# Fitting a nanobody to a bacterial thioredoxin

A surface that mixes oil and charge sets a binder two tasks at once: cover the hydrophobic side chains, and give the polar ones partners to replace the water they lose. That is the problem at this largely helical site on thiol reductase thioredoxin from Bacillaceae, where leucine, isoleucine and tyrosine sit among lysine and glutamate.

Target: MNEWTREKLLEEIEGEETLSVVYFYTPMCGTCGLASKMLNITKELFPNLVFGQIDVNYARELALKWEIESVPCVIVFYKGKLLEKKYALQSVEHLYHWFNELQSKIN

Starting nanobody: QVKLEESGGGSVQAGGSLRLSCAASGHTFRIIVAGWFRQVPGKEREGVARIFVSDGSTWYADSVRDRFTISQDNAKNTVYLQMNSLKLEDTAIYYCTLLIRSRSSDPNAPFVWGQGTQVTVSS

Backbone model:
């Protein structure tokens, strides 16, 4: 997944054609490595979605705005609006179902 | 490891049909998700259809909805893409992709990709 600055993140979530999936992490997070691995696998099934990641320490005001309480955290945006947010990234299979369901809803 | 054999591509006139096949073989594995992707040279690859094997749920790109059908034969570890009412814009290289789970090699083994099958639709 591409590493985003705060400014790049704000630009990408305004996309009107598809969902934007944003992964929030910190380098000190013990479980973020597994979450990142699962997301990188899952994203290959969704070439029509936009994926990016950001170290939450460089986006503290956005973490407050979106009420990010812990990492790893994944937020899905559509047309600049928070559609859903999840902390429990249980498996590639669960991520697949989640993104597939959301992709079907915006049709 | 798991190997893929793709077949069914070729040339067809607009309005025609083709059936792509993707057969997986190898030591003990399960197919979790099967999908078809396509790419026109010089353009981004796009998803065409996907199926979640355990419950049969499907997804289709809007451009192929109601014309293409993804299906599976778990006994043969084979996935099919039935393409009906083909249009000129369906011309592309089609790739089969399987997300697998295997206990014998790597429980996180991600994907097996096909070599690509050309589909050409002419008027």
């Amino acid at each position: 997944m591409n590493e985003w600055t705060r400014e790049k993140l704000l630009e990408e979530i305004e996309g009107e054609e598809t969902l934007s999936v944003v992964y929030f992490y910190t380098p000190m997070c013990g479980t973020c490595g597994l979450a990142s691995k699962m997301l990188n696998i899952t994203k290959e099934l969704f070439p029509n979605l936009v994926f990016g990641q950001i170290d939450v320490n460089y986006a503290r005001e956005l973490a407050l705005k979106w009420e990010i309480e812990s990492v790893p955290c994944v937020i899905v945006f559509y047309k600049g609006k928070l559609l859903e947010k999840k902390y429990a990234l249980q498996s590639v299979e669960h991520l697949y179902h989640w993104f597939n369901e959301l992709q079907s809803k915006i049709n | 490891q798991v190997k893929l054999e793709e077949s069914g591509g070729g040339s067809v006139q607009a309005g025609g049909s083709l059936r792509l096949s993707c057969a997986a073989s190898g030591h003990t594995f399960r197919i979790i998700v099967a999908g078809w992707f396509r790419q026109v040279p010089g353009k981004e690859r796009e998803g065409v259809a996907r199926i979640f094997v355990s419950d049969g749920s499907t997804w289709y790109a809007d451009s192929v909805r109601d014309r293409f059908t993804i299906s599976q034969d778990n006994a043969k570890n084979t996935v099919y893409l039935q393409m009906n009412s083909l249009k000129l814009e369906d011309t592309a290289i089609y790739y089969c992709t399987l997300l697998i789970r295997s206990r014998s090699s790597d429980p996180n083994a991600p994907f097996v990709w096909g070599q690509g099958t050309q589909v050409t639709v002419s008027s």

Every structure and outcome here is a computed prediction about the interface, not a measurement. Numbering runs sequentially along each chain, without an antibody scheme. Replacements are always in the nanobody, whose binding loops are CDR1, CDR2 and CDR3, and each trial is compared with the running best, initially the starting design.

## Trial 1: Pro107Asp

If I introduce Pro107Asp in CDR3, does predicted binding go down?

Result: Yes, it drops. Pro107 has no steady target contact, and the variant cannot be placed with confidence. Proline restricts the backbone, so aspartate may loosen the loop, but contacts offer no explanation.

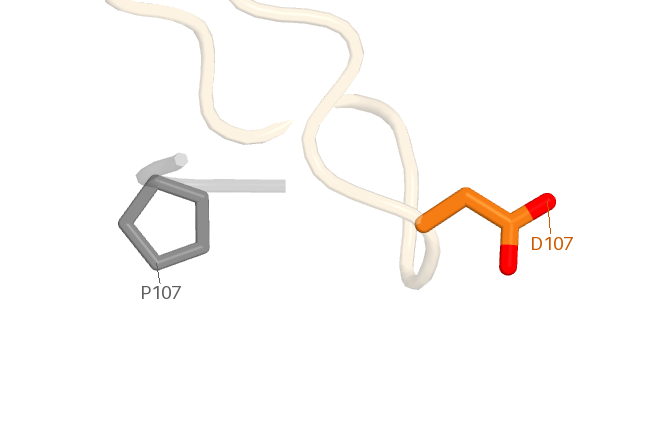
Pro107Asp laid onto the earlier pose, with no target residue close enough to draw; close-ups show old side chains in gray, new ones in orange and target residues in blue. These views use one predicted model apiece and draw its polar contacts as dashes; only those that persist from model to model count as bonds in the text.

## Trial 2: Ile32Val and Phe52Arg

Is a variant with Ile32Val in CDR1 and Phe52Arg in CDR2 worth synthesizing for tighter binding?

Result: No, it is predicted to bind worse. Both original residues rest against the target's Glu93, and Phe52 also touches its Tyr96 and His97. The variant's pose is uncertain, and neither replacement can be blamed individually.

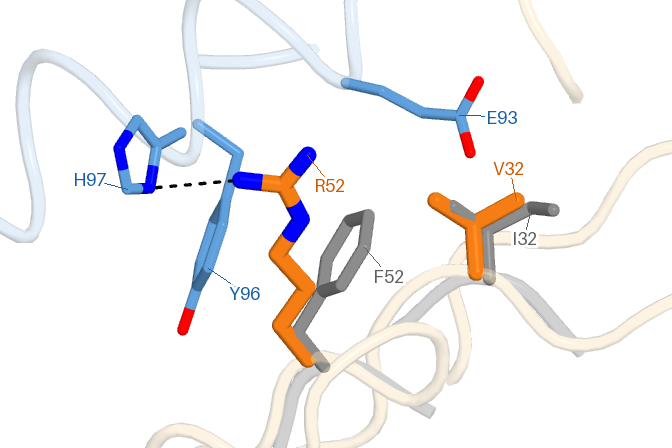
Ile32Val and Phe52Arg with target Glu93, Tyr96 and His97.

## Trial 3: Arg101Val

Is predicted binding gained or reduced with Arg101Val in CDR3?

Result: Reduced. The nanobody's Arg101 forms a salt bridge with target Glu93, which short, uncharged valine cannot do. That loss is a plausible cause, though no reliable pose emerges to confirm it.

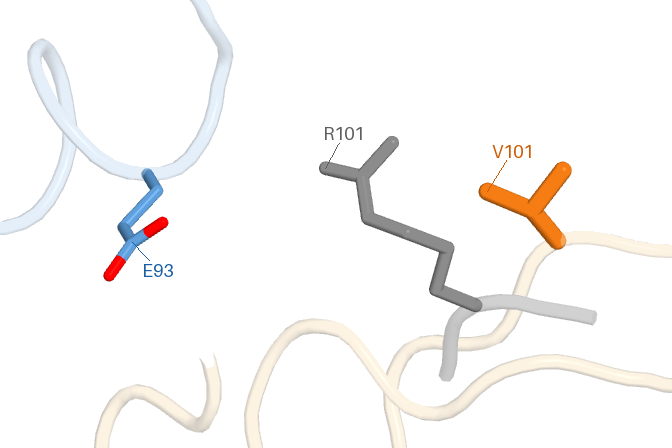
Arg101Val with target Glu93.

## Trial 4: Val53Ser

If I put Val53Ser into CDR2, does modelled binding fall?

Result: Yes, it falls, and the pose becomes uncertain. Val53 makes no consistent contact with the target, so the interface does not explain this. It may help support its own loop.

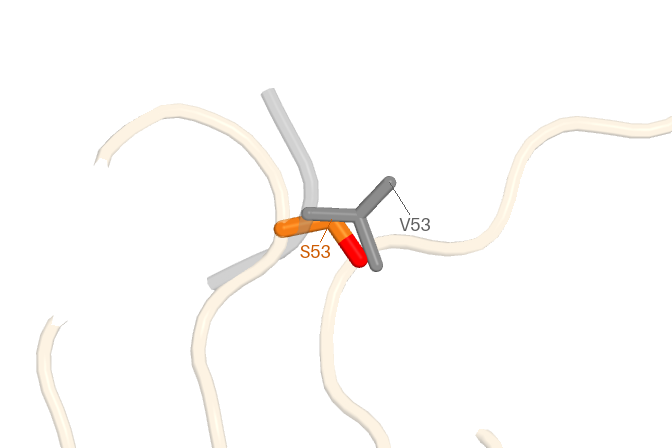
Val53Ser, with no target residue near enough to show.

## Trial 5: Ser57Tyr

Is Ser57Tyr in CDR2 worth making if I want a tighter binder?

Result: No, weaker binding is expected. Ser57 has no steady hold on the target. The much larger tyrosine might crowd the interface edge, but without a dependable pose that is a guess.

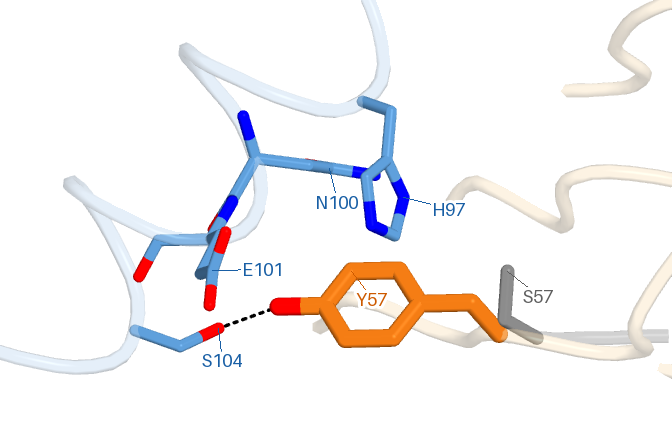
Ser57Tyr with target His97, Asn100, Glu101 and Ser104.

## Trial 6: Trp59Asn

Does Trp59Asn in CDR2 raise or lower computed binding?

Result: It lowers it, leaving no trustworthy pose. Trp59 both lies against target Gln103 and hydrogen bonds to it. Asparagine can also form hydrogen bonds, but probably lacks the reach and broad face to do both jobs.

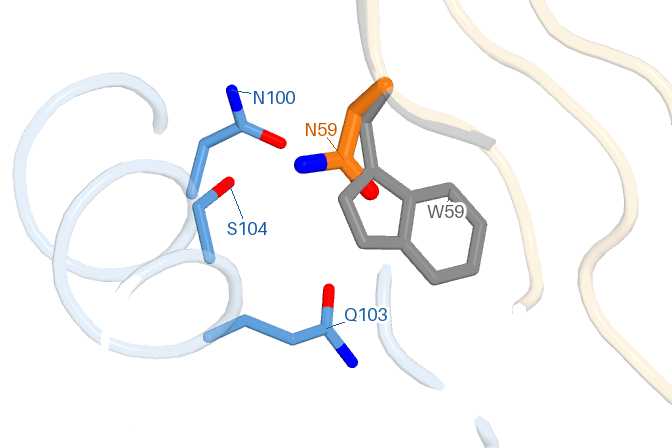
Trp59Asn laid onto the earlier pose, with target Asn100, Gln103 and Ser104.

## Trial 7: Phe52Arg and Leu99Arg

If I combine Phe52Arg with Leu99Arg in CDR3, does predicted binding go down?

Result: Yes, it drops, and the placement is again uncertain. Besides giving up the Phe52 ring, this variant puts a charge where Leu99 grazes the target's hydrophobic Ile41, Leu45 and Val92. Burying charge there could be costly, though the pair does not isolate that effect.

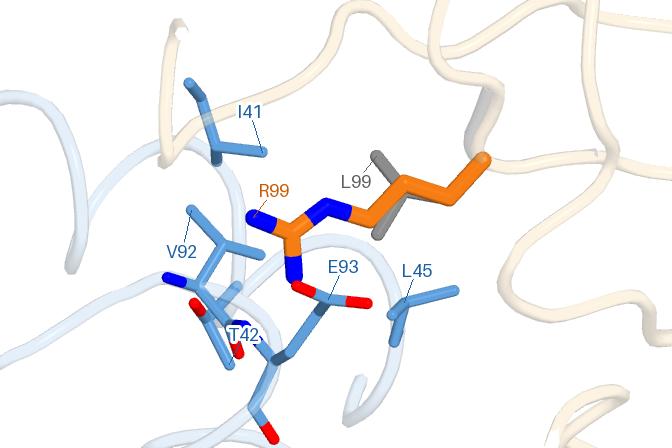
Leu99Arg laid onto the earlier pose, with target residues including Ile41, Leu45 and Val92.

## Trial 8: Phe52Arg and Phe111Leu

Is Phe52Arg together with Phe111Leu in CDR3 worth synthesizing?

Result: Yes, likely worth it, as predicted binding improves. Arg52 keeps phenylalanine's contact with target Tyr96 but not Glu93, and adds a hydrogen bond to His97 and a salt bridge to Glu101. Leu111 covers the same target residues as Phe111 (Ile41, Glu44 and Leu45), while the nanobody's Val33 loses touch with Leu45.

Arginine seems suited to this polar patch, yet it also appears in two weaker variants, so the credit belongs to the pair. Both replacements enter the running best.

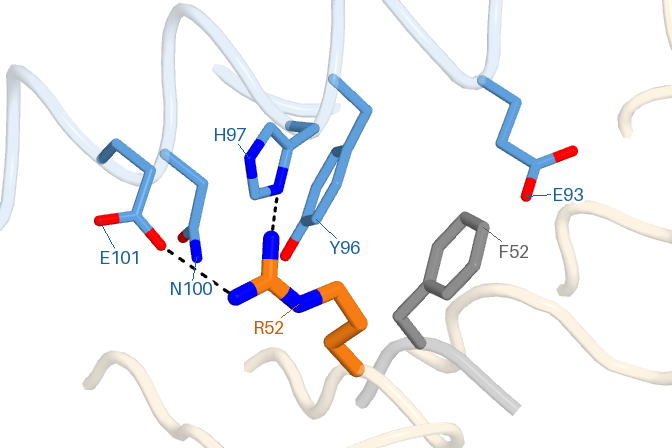
Phe52Arg with target Glu93, Tyr96, His97, Asn100 and Glu101.

## Trial 9: Asn108Asp

Is modelled binding gained or reduced with Asn108Asp in CDR3?

Result: Gained. Asn108 only brushes target Leu34, Met38 and Val92, whereas Asp108 settles against target Lys37 and forms a salt bridge. The side chains are similar in shape, so charge is the likely reason. The nanobody's Pro107 also gains contact with Leu34, and Arg52 nestles against His97 while losing its Glu101 bridge. Asp108 is carried forward.

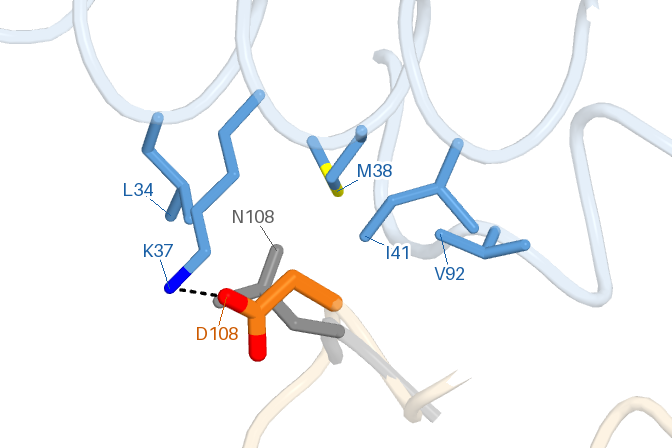
Asn108Asp with target Leu34, Lys37, Met38, Ile41 and Val92.

## Trial 10: Val33Tyr

If I introduce Val33Tyr in CDR1, does computed binding go down?

Result: Yes, sharply. Val33 fits against target Tyr96, but Tyr33 finds no steady partner and the nanobody adopts a different pose. The original arrangement probably has no room for the ring.

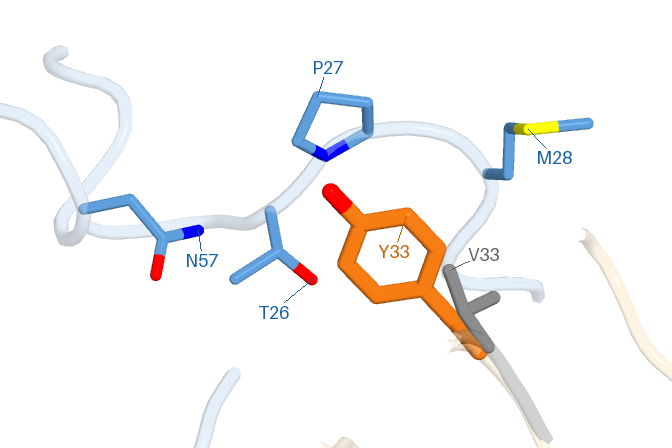
Val33Tyr, with the old binder laid onto the new pose near target Thr26, Pro27, Met28 and Asn57.

## Trial 11: Ser57Gly

Is Ser57Gly worth making for tighter binding?

Result: Probably not; predicted binding looks about the same. Ser57 now just skims target Asn100, and glycine makes no steady contact. This side chain seems to contribute little, and serine stays.

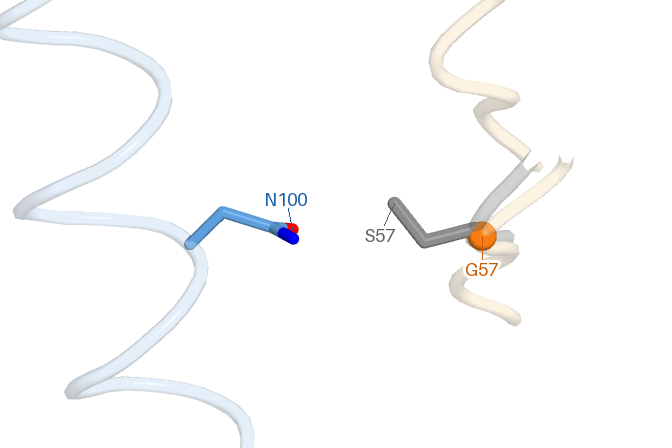
Ser57Gly with target Asn100.

## Trial 12: Pro110Glu

Is expected binding gained or reduced with Pro110Glu in CDR3?

Result: Gained. Pro110, which touches target Ile41 in the starting design, has no steady contact by now, and neither does Glu110. The changes lie elsewhere: the nanobody's Leu99 meets target Leu45, Asp106 forms a salt bridge with Lys37, and Asp108 shifts its packing from Lys37 to Ser91. Pro107 loses contact with target Ser91 and a backbone hydrogen bond to Val92.

Removing proline may let the loop settle differently, though the added negative charge could also matter. Glu110 joins the running best.

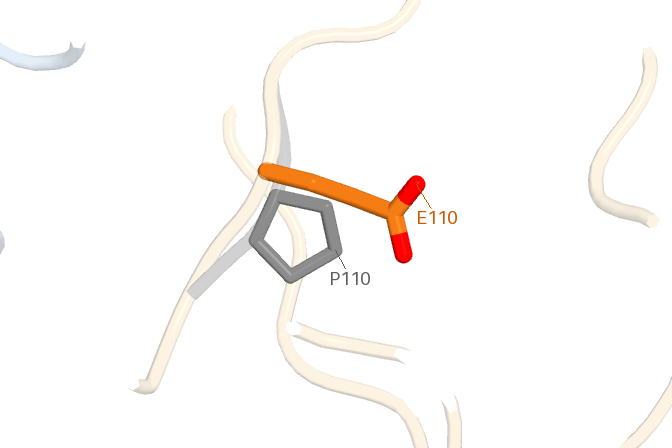
Pro110Glu, with no target residue within drawing range.

## Trial 13: Ile32Met

If I swap in Ile32Met, does predicted binding go down?

Result: No, it holds about steady. Methionine leans on target Glu93 as isoleucine does, suggesting some freedom in shape here. The nanobody's Asp106 loses its Lys37 bridge and Asp108 its links to Ser91 and the Val92 backbone, at no evident net cost. Ile32 stays.

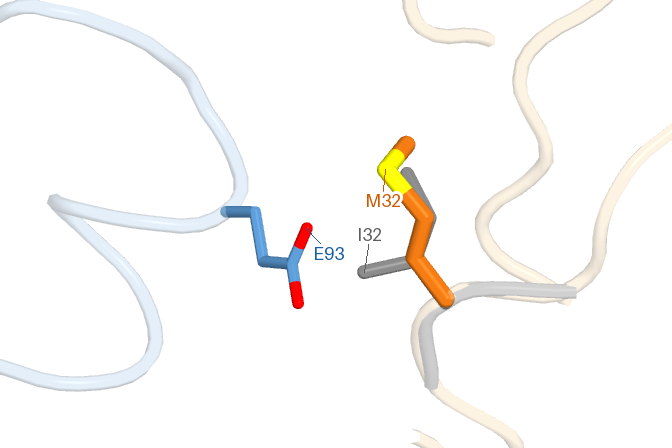
Ile32Met with target Glu93.

## Trial 14: Arg50Trp

Is Arg50Trp in CDR2 worth synthesizing?

Result: No, it is predicted to bind far worse. Arg50 hydrogen bonds to the target's Leu45 backbone, Tyr96, Asn100 and Gln103, while lying against Leu45, Phe46 and Tyr96. Tryptophan merely touches Leu45 and Pro47, and losing that polar network probably explains the drop.

The nanobody's Trp59–Gln103 hydrogen bond and Asp106–Lys37 bridge also disappear. New contacts from its Phe37 and Arg45 to target Glu44, the latter a salt bridge, do not compensate.

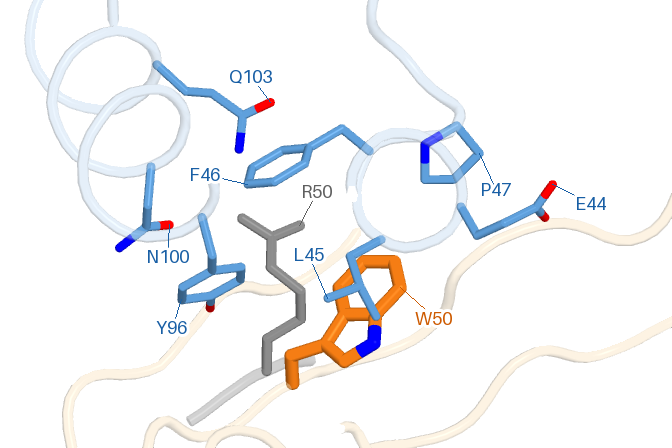
Arg50Trp with target residues including Leu45, Phe46, Pro47, Tyr96, Asn100 and Gln103.

## Trial 15: Pro107Leu

Is computed binding gained or reduced with Pro107Leu?

Result: Neither; it is roughly unchanged. Pro107 now rests on target Leu34, Lys37 and Ile41, and leucine trades Ile41 for Met38. Given the earlier aspartate result, nonpolar character may matter more than proline's rigidity, although the surrounding loop has since changed. Proline stays.

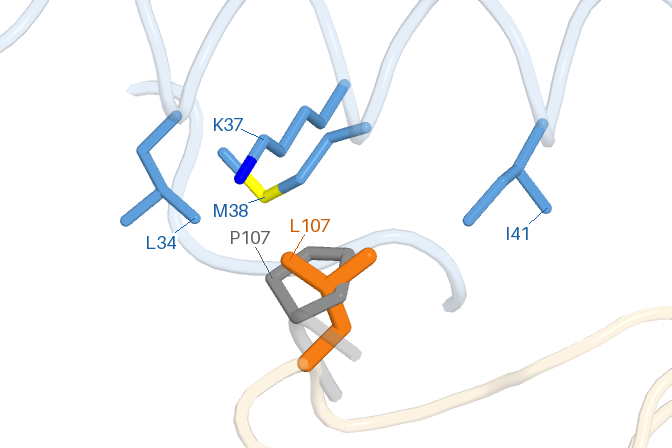
Pro107Leu with target Leu34, Lys37, Met38 and Ile41.

## Trial 16: Leu99Gln

If I introduce Leu99Gln, does modelled binding go down?

Result: Yes, steeply. Leu99 sits against target Leu45 and Val92. With glutamine the nanobody takes another pose, where Gln99 touches and hydrogen bonds to target Thr26. A polar group seems poorly suited to the original hydrophobic patch, consistent with the Leu99Arg pair. Leucine stays.

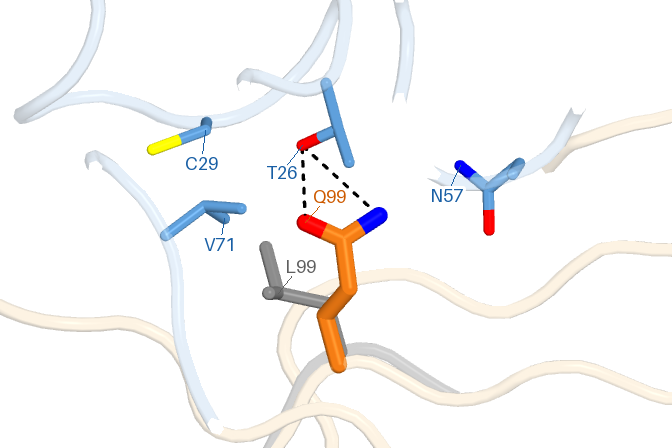
Leu99Gln, with the old binder laid onto the new pose near target Thr26, Cys29, Asn57 and Val71.

## What this target wants

The overall best comes from trial 12 and carries Phe52Arg, Asn108Asp, Pro110Glu and Phe111Leu. It is predicted to bind far better than the start, with a confidently modelled interface.

Final nanobody: QVKLEESGGGSVQAGGSLRLSCAASGHTFRIIVAGWFRQVPGKEREGVARIRVSDGSTWYADSVRDRFTISQDNAKNTVYLQMNSLKLEDTAIYYCTLLIRSRSSDPDAELVWGQGTQVTVSS

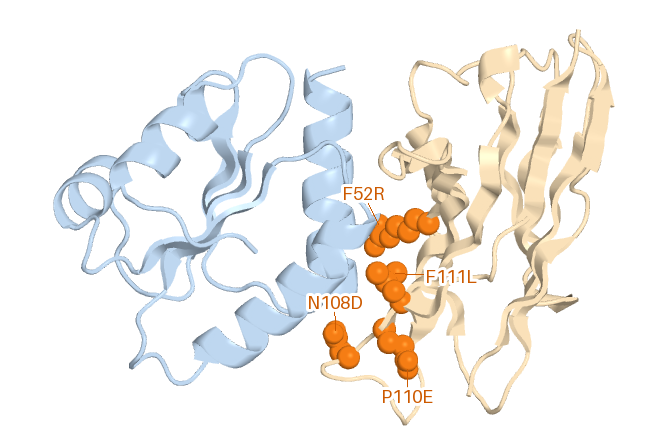
The final complex, with the target in pale blue, the nanobody in pale orange and side chains that differ from the start as orange spheres.

On the target's polar side, the predictions favor arginine at nanobody position 50 for its hydrogen bond network and tryptophan at 59 against Gln103. Arg52, favored alongside Leu111, ends up pairing with target Glu93 and contacting Tyr96 and His97.

On the hydrophobic side, they favor leucines at nanobody positions 99 and 111, which together cover target Ile41, Leu45 and Val92, with framework Phe37 against Leu45 and Pro47. Compact valine suits position 33, while 32 and 107 tolerate some nonpolar variation.

Near target Lys37, they favor an acidic CDR3. In the final model, Asp106 holds the salt bridge, Asp108 hydrogen bonds to the target's Val92 backbone, and Glu110 seems to help indirectly.

The predictions argue against large rings at nanobody positions 33, 50 and 57, polar side chains at 99 and aspartate at 107. With less structural certainty, they also discourage shrinking Trp59 or Arg101, or replacing Val53 with serine.